The target is an SH3 domain-containing protein from Enterobacterales.

Target sequence: MKALIILLLSFSPMISHAEDYCSSVSDKADTERAIIPSSDSGYKVSGKGRAYFYSAPDEKCAIKNLFIIPGDLVNASADYNNYTYIMYFTKDGKDVEGWVKSNQLTPTGTGIGPSDNN

Starting nanobody, numbered sequentially along the chain: QVQLVESGGGLVQAGGSLRLSCAASGRTFITNARGWFRQAQGKEREFVATINLNNGNTYYTNSVKGRFTISRDDATNTVYLQMNSLKPEDTAIYYCAARDGLYDEVGLDPDDYNYWGQGTQVTVSS

All structures and effects described here come from computation rather than measurement, and real binding may differ.

What the D100I mutant is predicted to do, relative to the starting design, is improve binding greatly. In the binder's CDR3, Asp100 only grazes the target loop from Ile63 to Leu66, whereas Ile100 packs against Asn65 and Leu66. A branched hydrocarbon probably suits the surface beside Leu66 better than a carboxylate, which is costly to withdraw from water. This mutant becomes the template, the best design so far and the one to which further edits are made.

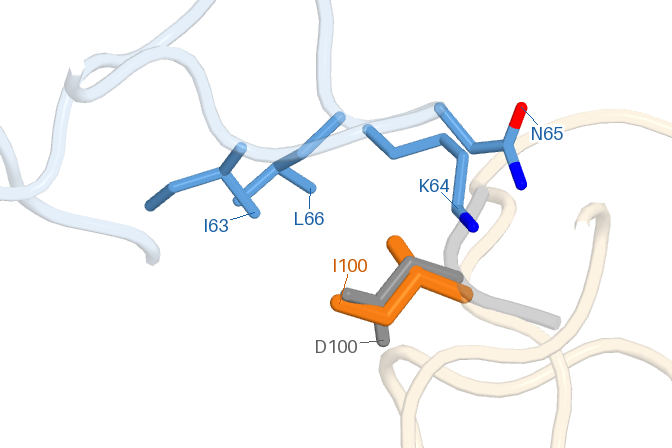
D100I beside target residues Ile63 to Leu66, with the old side chain in gray, the new one in orange and the target in blue. Only one of the repeated predictions is pictured each time, with dashes for its possible hydrogen bonds; the text goes by what most predictions agree on, which may be fewer bonds.

Carrying R99K, the nanobody is predicted to be a much weaker binder than the template. Arg99 in CDR3 both hydrogen-bonds to the target's Asn65 and packs against it, but the lysine mutant cannot be placed reliably on the target. Since the positive charge is retained, the important feature seems to be arginine's reach or its flat guanidinium group with several hydrogen-bond donors. Arg99 stays.

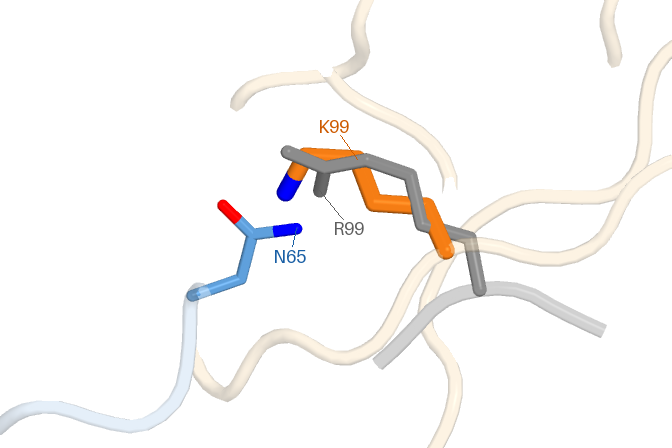
R99K with target residue Asn65.

I30K, I100S and D111W together give a probable impairment on the target. In CDR1, Ile30 has no stable contact, and Lys30 merely brushes the target's Leu66, Lys94 and Val96. Ser100 gives up the packing of Ile100, while Trp111 keeps the backbone hydrogen bond from Asp111 to the target's Lys64. The binder's Phe29 also shifts from Lys94 to Ser55, Ile63 and Leu66. Lost packing at position 100 is a plausible cause, though no edit is isolated. The template is unchanged.

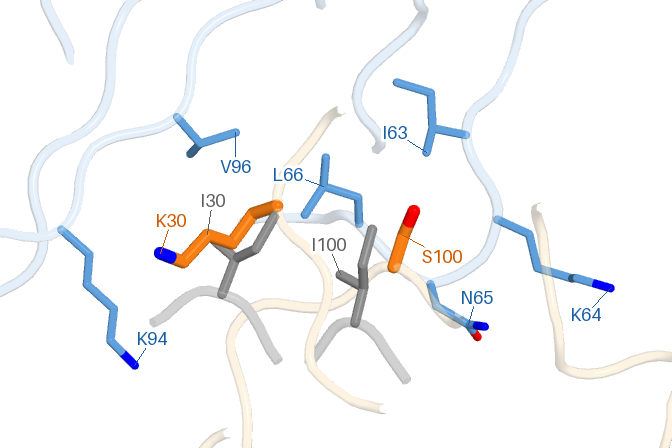
I100S and I30K with target residues Ile63 to Leu66, Lys94 and Val96.

Predicted binding under R99P, D111N, D112N and N114R is severely impaired, and no dependable complex emerges. In the template, all four CDR3 residues hydrogen-bond to the target's Lys64 or Asn65. Proline removes the guanidinium already implicated at position 99, which could suffice to explain the loss, so little is learned about the other edits. None is kept.

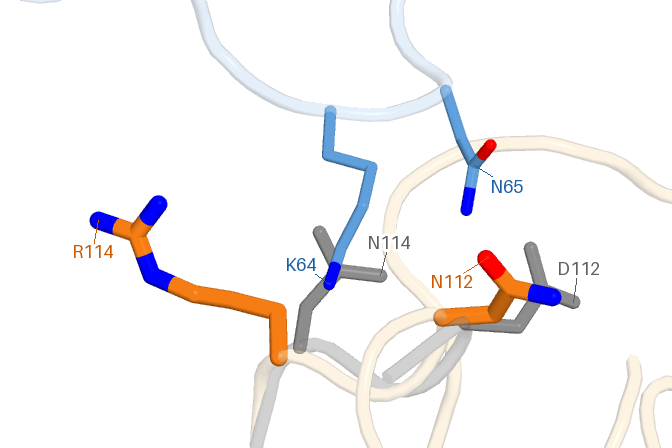
N114R and D112N, overlaid on the template's pose, with target residues Lys64 and Asn65.

What the mutant with F29S, I30L, G107A and D109E is expected to do to binding is improve it. In CDR1, Phe29 packs on the target's Lys94, whereas Ser29 makes a backbone hydrogen bond to it. Leu30 reaches the target's Val96, where Ile30 has no lasting contact. CDR3 positions 107 and 109 make no steady contact before or after. Elsewhere, the binder's Tyr103 picks up packing on Ile69, while Ile100 loses its packing on Asn65 and Leu66. A better seated CDR1 is a reasonable explanation, but the credit cannot be divided. All four edits enter the template.

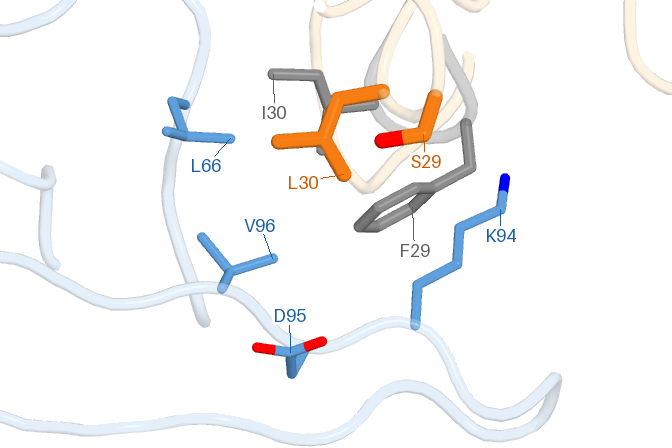
F29S and I30L with target residues Leu66, Lys94, Asp95 and Val96.

With the CDR3 edits I100P, G101S and L102S, the nanobody is probably a far weaker binder than the template. Ile100 and Gly101 touch the target only lightly, but Leu102 rests on a hydrophobic patch formed by the target's Leu66, Tyr88 and Val96. Serine is too small and polar to cover such a patch, and proline and the loss of glycine may also distort the loop. The mutant has no well-defined binding mode and is set aside.

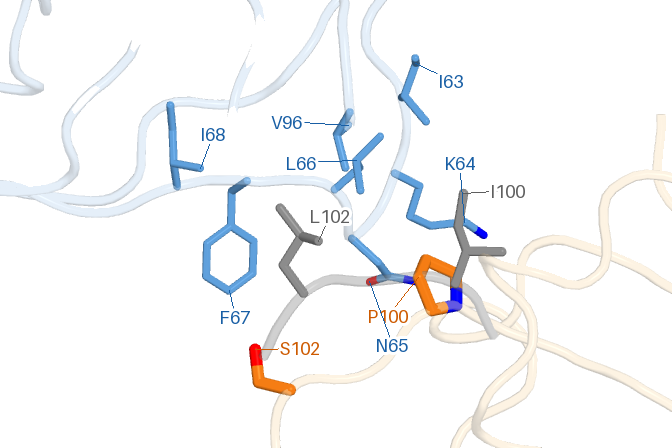
L102S and I100P, overlaid on the template's pose, with target residues Ile63 to Ile68 and Val96.

L30Q, G101P and L102Y on the target amount to a large predicted impairment, with the binder's placement left uncertain. Glutamine puts a polar amide where Leu30 meets the target's Val96, proline restricts the backbone at 101, and tyrosine is bulkier than the leucine that fits at 102. Any of these could be responsible, and the template stands.

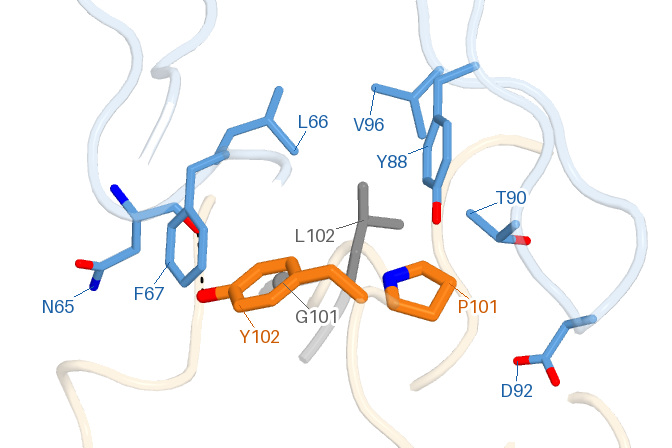
L102Y and G101P with target residues Asn65 to Phe67, Tyr88, Thr90, Asp92 and Val96.

Under L30M, G101S and Y103S, modelled binding is greatly impaired and no reliable pose is found. The binder's Tyr103 does two jobs, packing on the target's Phe67 and Ile69 and hydrogen-bonding to Asp72. Serine retains a hydroxyl but lacks the ring that provides both surface and reach. This looks more disruptive than methionine at 30, although the loss of Gly101 may also count. The edits are dropped.

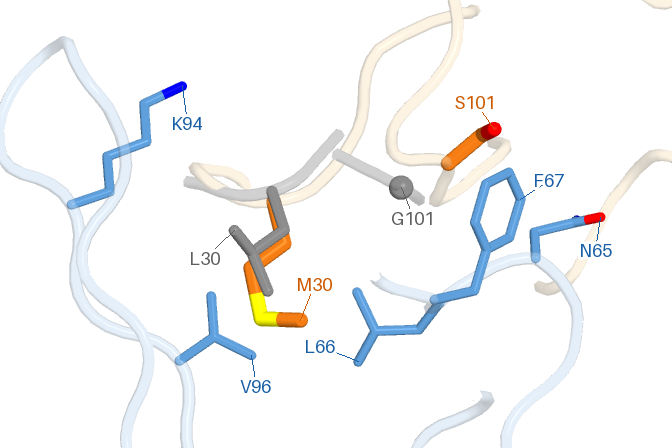
L30M and G101S, overlaid on the template's pose, with target residues Asn65 to Phe67, Lys94 and Val96.

The expected effect of R99Y, Y103R, D112Q and N114I is to reduce binding sharply. The template's Arg99, Asp112 and Asn114 all hydrogen-bond to the target's Asn65, and Asn114 also bonds to the backbone of Lys64. Arginine at 103 could in principle pair with the target's Asp72, but it removes the aromatic ring from Phe67 and Ile69. With so many contacts disturbed and no trustworthy complex, the cause cannot be narrowed down. The template is retained.

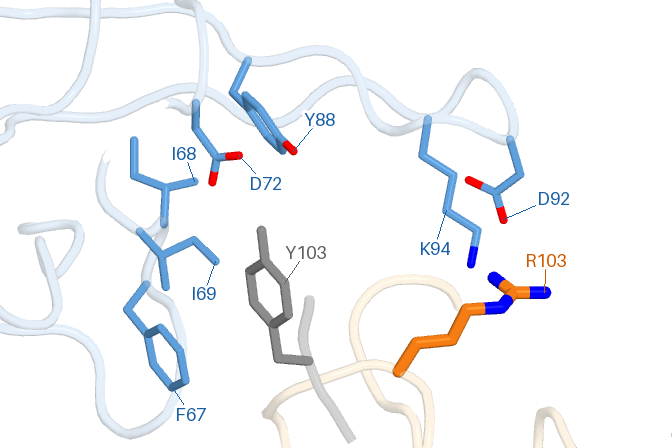
Y103R, overlaid on the template's pose, with target residues including Phe67, Ile69, Asp72 and Tyr88.

Carrying T31V, the binder is predicted to be essentially no different from the template. Neither threonine nor valine at this CDR1 position holds a contact with the target, so exchanging a hydroxyl for a methyl appears to matter little. The edit is not adopted.

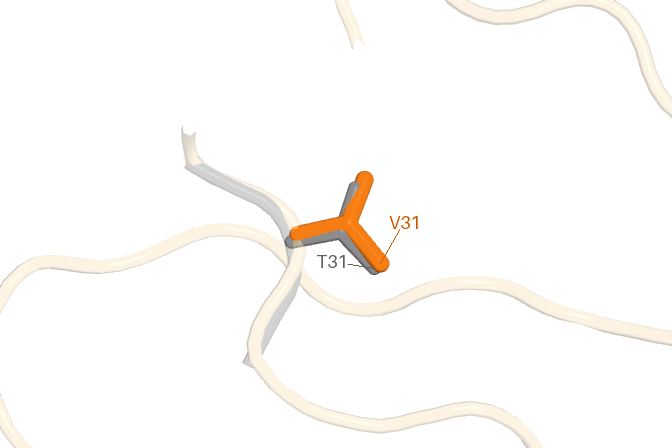
T31V, with no target residue near enough to be drawn.

T31V combined with N32R in CDR1 and N57I in CDR2 gives a probable improvement. None of these positions has a stable target contact before or after, but the binder's Leu30 now packs on Leu66 as well as Val96. The effect may be indirect, through the positioning of CDR1. Because T31V alone is neutral, the gain presumably needs at least one of the other two edits. All three pass into the template.

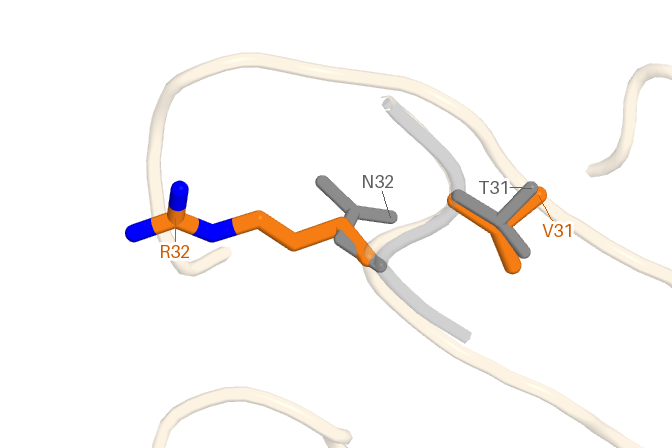
T31V and N32R, with no target residue near enough to be drawn.

Computed binding under L30F, I100Y and Y113L is heavily impaired, and the complex is no longer well defined. Aromatic rings may crowd the spaces that Leu30 and Ile100 occupy near the target's Leu66. Tyr113 in CDR3 bonds to the target's Lys64 through the backbone, which leucine could also do, provided the loop keeps its shape. The contributions cannot be separated, and the edits are discarded.

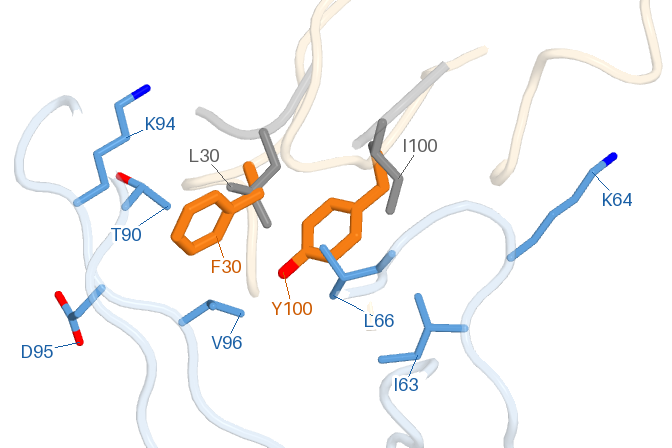
L30F and I100Y with target residues including Ile63, Lys64, Leu66, Lys94 and Val96.

What L30F, L102K, Y103F and D111Q are predicted to do to binding is reduce it greatly, again without a credible pose. Lys102 brings a charge to the target's hydrophobic patch, and Phe103 lacks the hydroxyl for a hydrogen bond to Asp72. Phe30 adds bulk near Leu66 and Val96, while Gln111 replaces a residue that bonds to Lys64 through the backbone. The first two are the likeliest liabilities on chemical grounds. The template remains as it is.

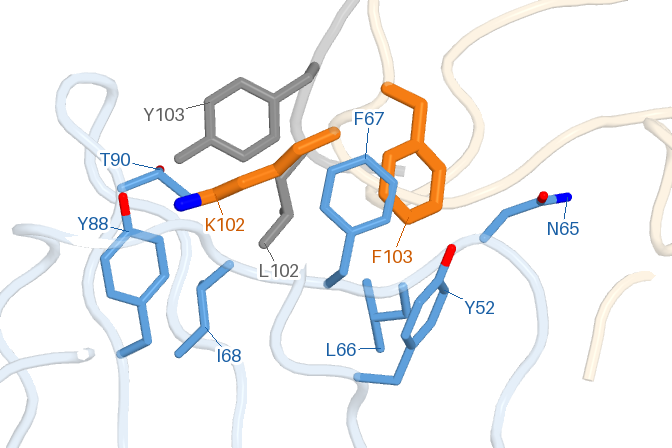
Y103F and L102K, overlaid on the template's pose, with target residues including Leu66, Phe67, Ile68 and Tyr88.

Bearing S29E, I100Q, L102V and Y103V, the nanobody is expected to bind far more weakly than the template. Glutamate replaces the serine bonded to the target's Lys94, and glutamine makes position 100 polar. The valines are hydrophobic but probably too short to reproduce the packing of Leu102 and Tyr103, and Val103 cannot hydrogen-bond to the target's Asp72. No convincing complex is obtained, and nothing is carried forward.

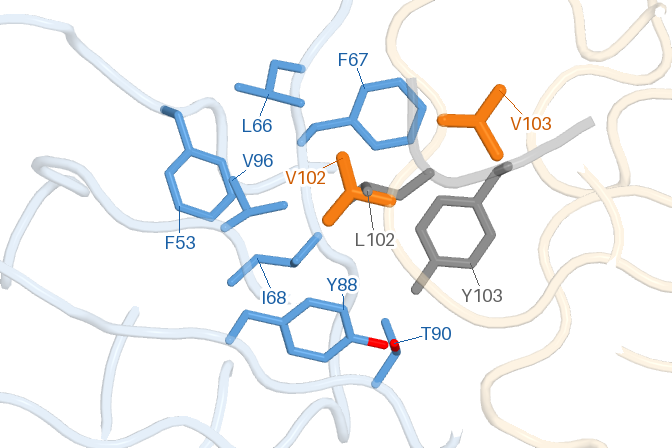
L102V and Y103V with target residues including Leu66, Phe67, Tyr88 and Val96.

Y113R on the target is a large predicted impairment, with no dependable pose. The binder's Tyr113 is linked to Lys64 only by a backbone hydrogen bond, so the contacts do not explain the loss. The ring may help hold CDR3 in shape, which would also fit the earlier mutant containing Y113L, and a positive charge near the target's Lys64 may add to the cost. Tyr113 stays.

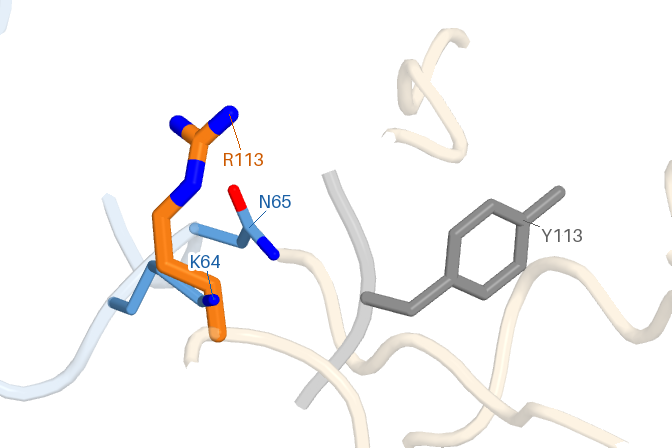
Y113R, overlaid on the template's pose, with target residues Lys64 and Asn65.

The best design carries F29S, I30L, T31V, N32R, N57I, D100I, G107A and D109E. Its interface is modelled with confidence, and it is predicted to bind far better than the starting nanobody.

Final sequence: QVQLVESGGGLVQAGGSLRLSCAASGRTSLVRARGWFRQAQGKEREFVATINLNNGITYYTNSVKGRFTISRDDATNTVYLQMNSLKPEDTAIYYCAARIGLYDEVALEPDDYNYWGQGTQVTVSS

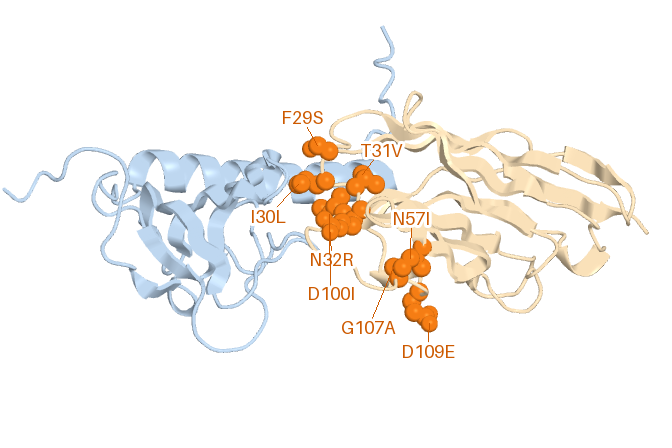
The final complex, with the target in pale blue, the binder in pale orange and the side chains that differ from the start as orange spheres.

The predictions favor a binder that joins a polar grip on the target's Lys64 and Asn65 to close hydrophobic packing nearby. The grip comes from Arg99, Asn114 and the backbone bonds of residues 111 to 113. Single edits support arginine at 99 and tyrosine at 113, as well as isoleucine over aspartate at 100, even though Ile100 ends up only lightly in contact.

The packing comes from Leu102 on the target's Leu66, Tyr88 and Val96, from Leu30 on Leu66 and Val96, and from Tyr103 on Phe67 and Ile69, with its hydrogen bond to Asp72. The binder's Ser29 adds a backbone bond to Lys94, and Glu105, never varied, forms a salt bridge with Arg50.

The models disfavor lysine at 99 and arginine at 113. They also argue against changing the size or polarity of Leu30, Leu102 or Tyr103, or replacing Gly101, although that evidence comes only from combined edits. Positions without a steady target contact appear to leave more room for change.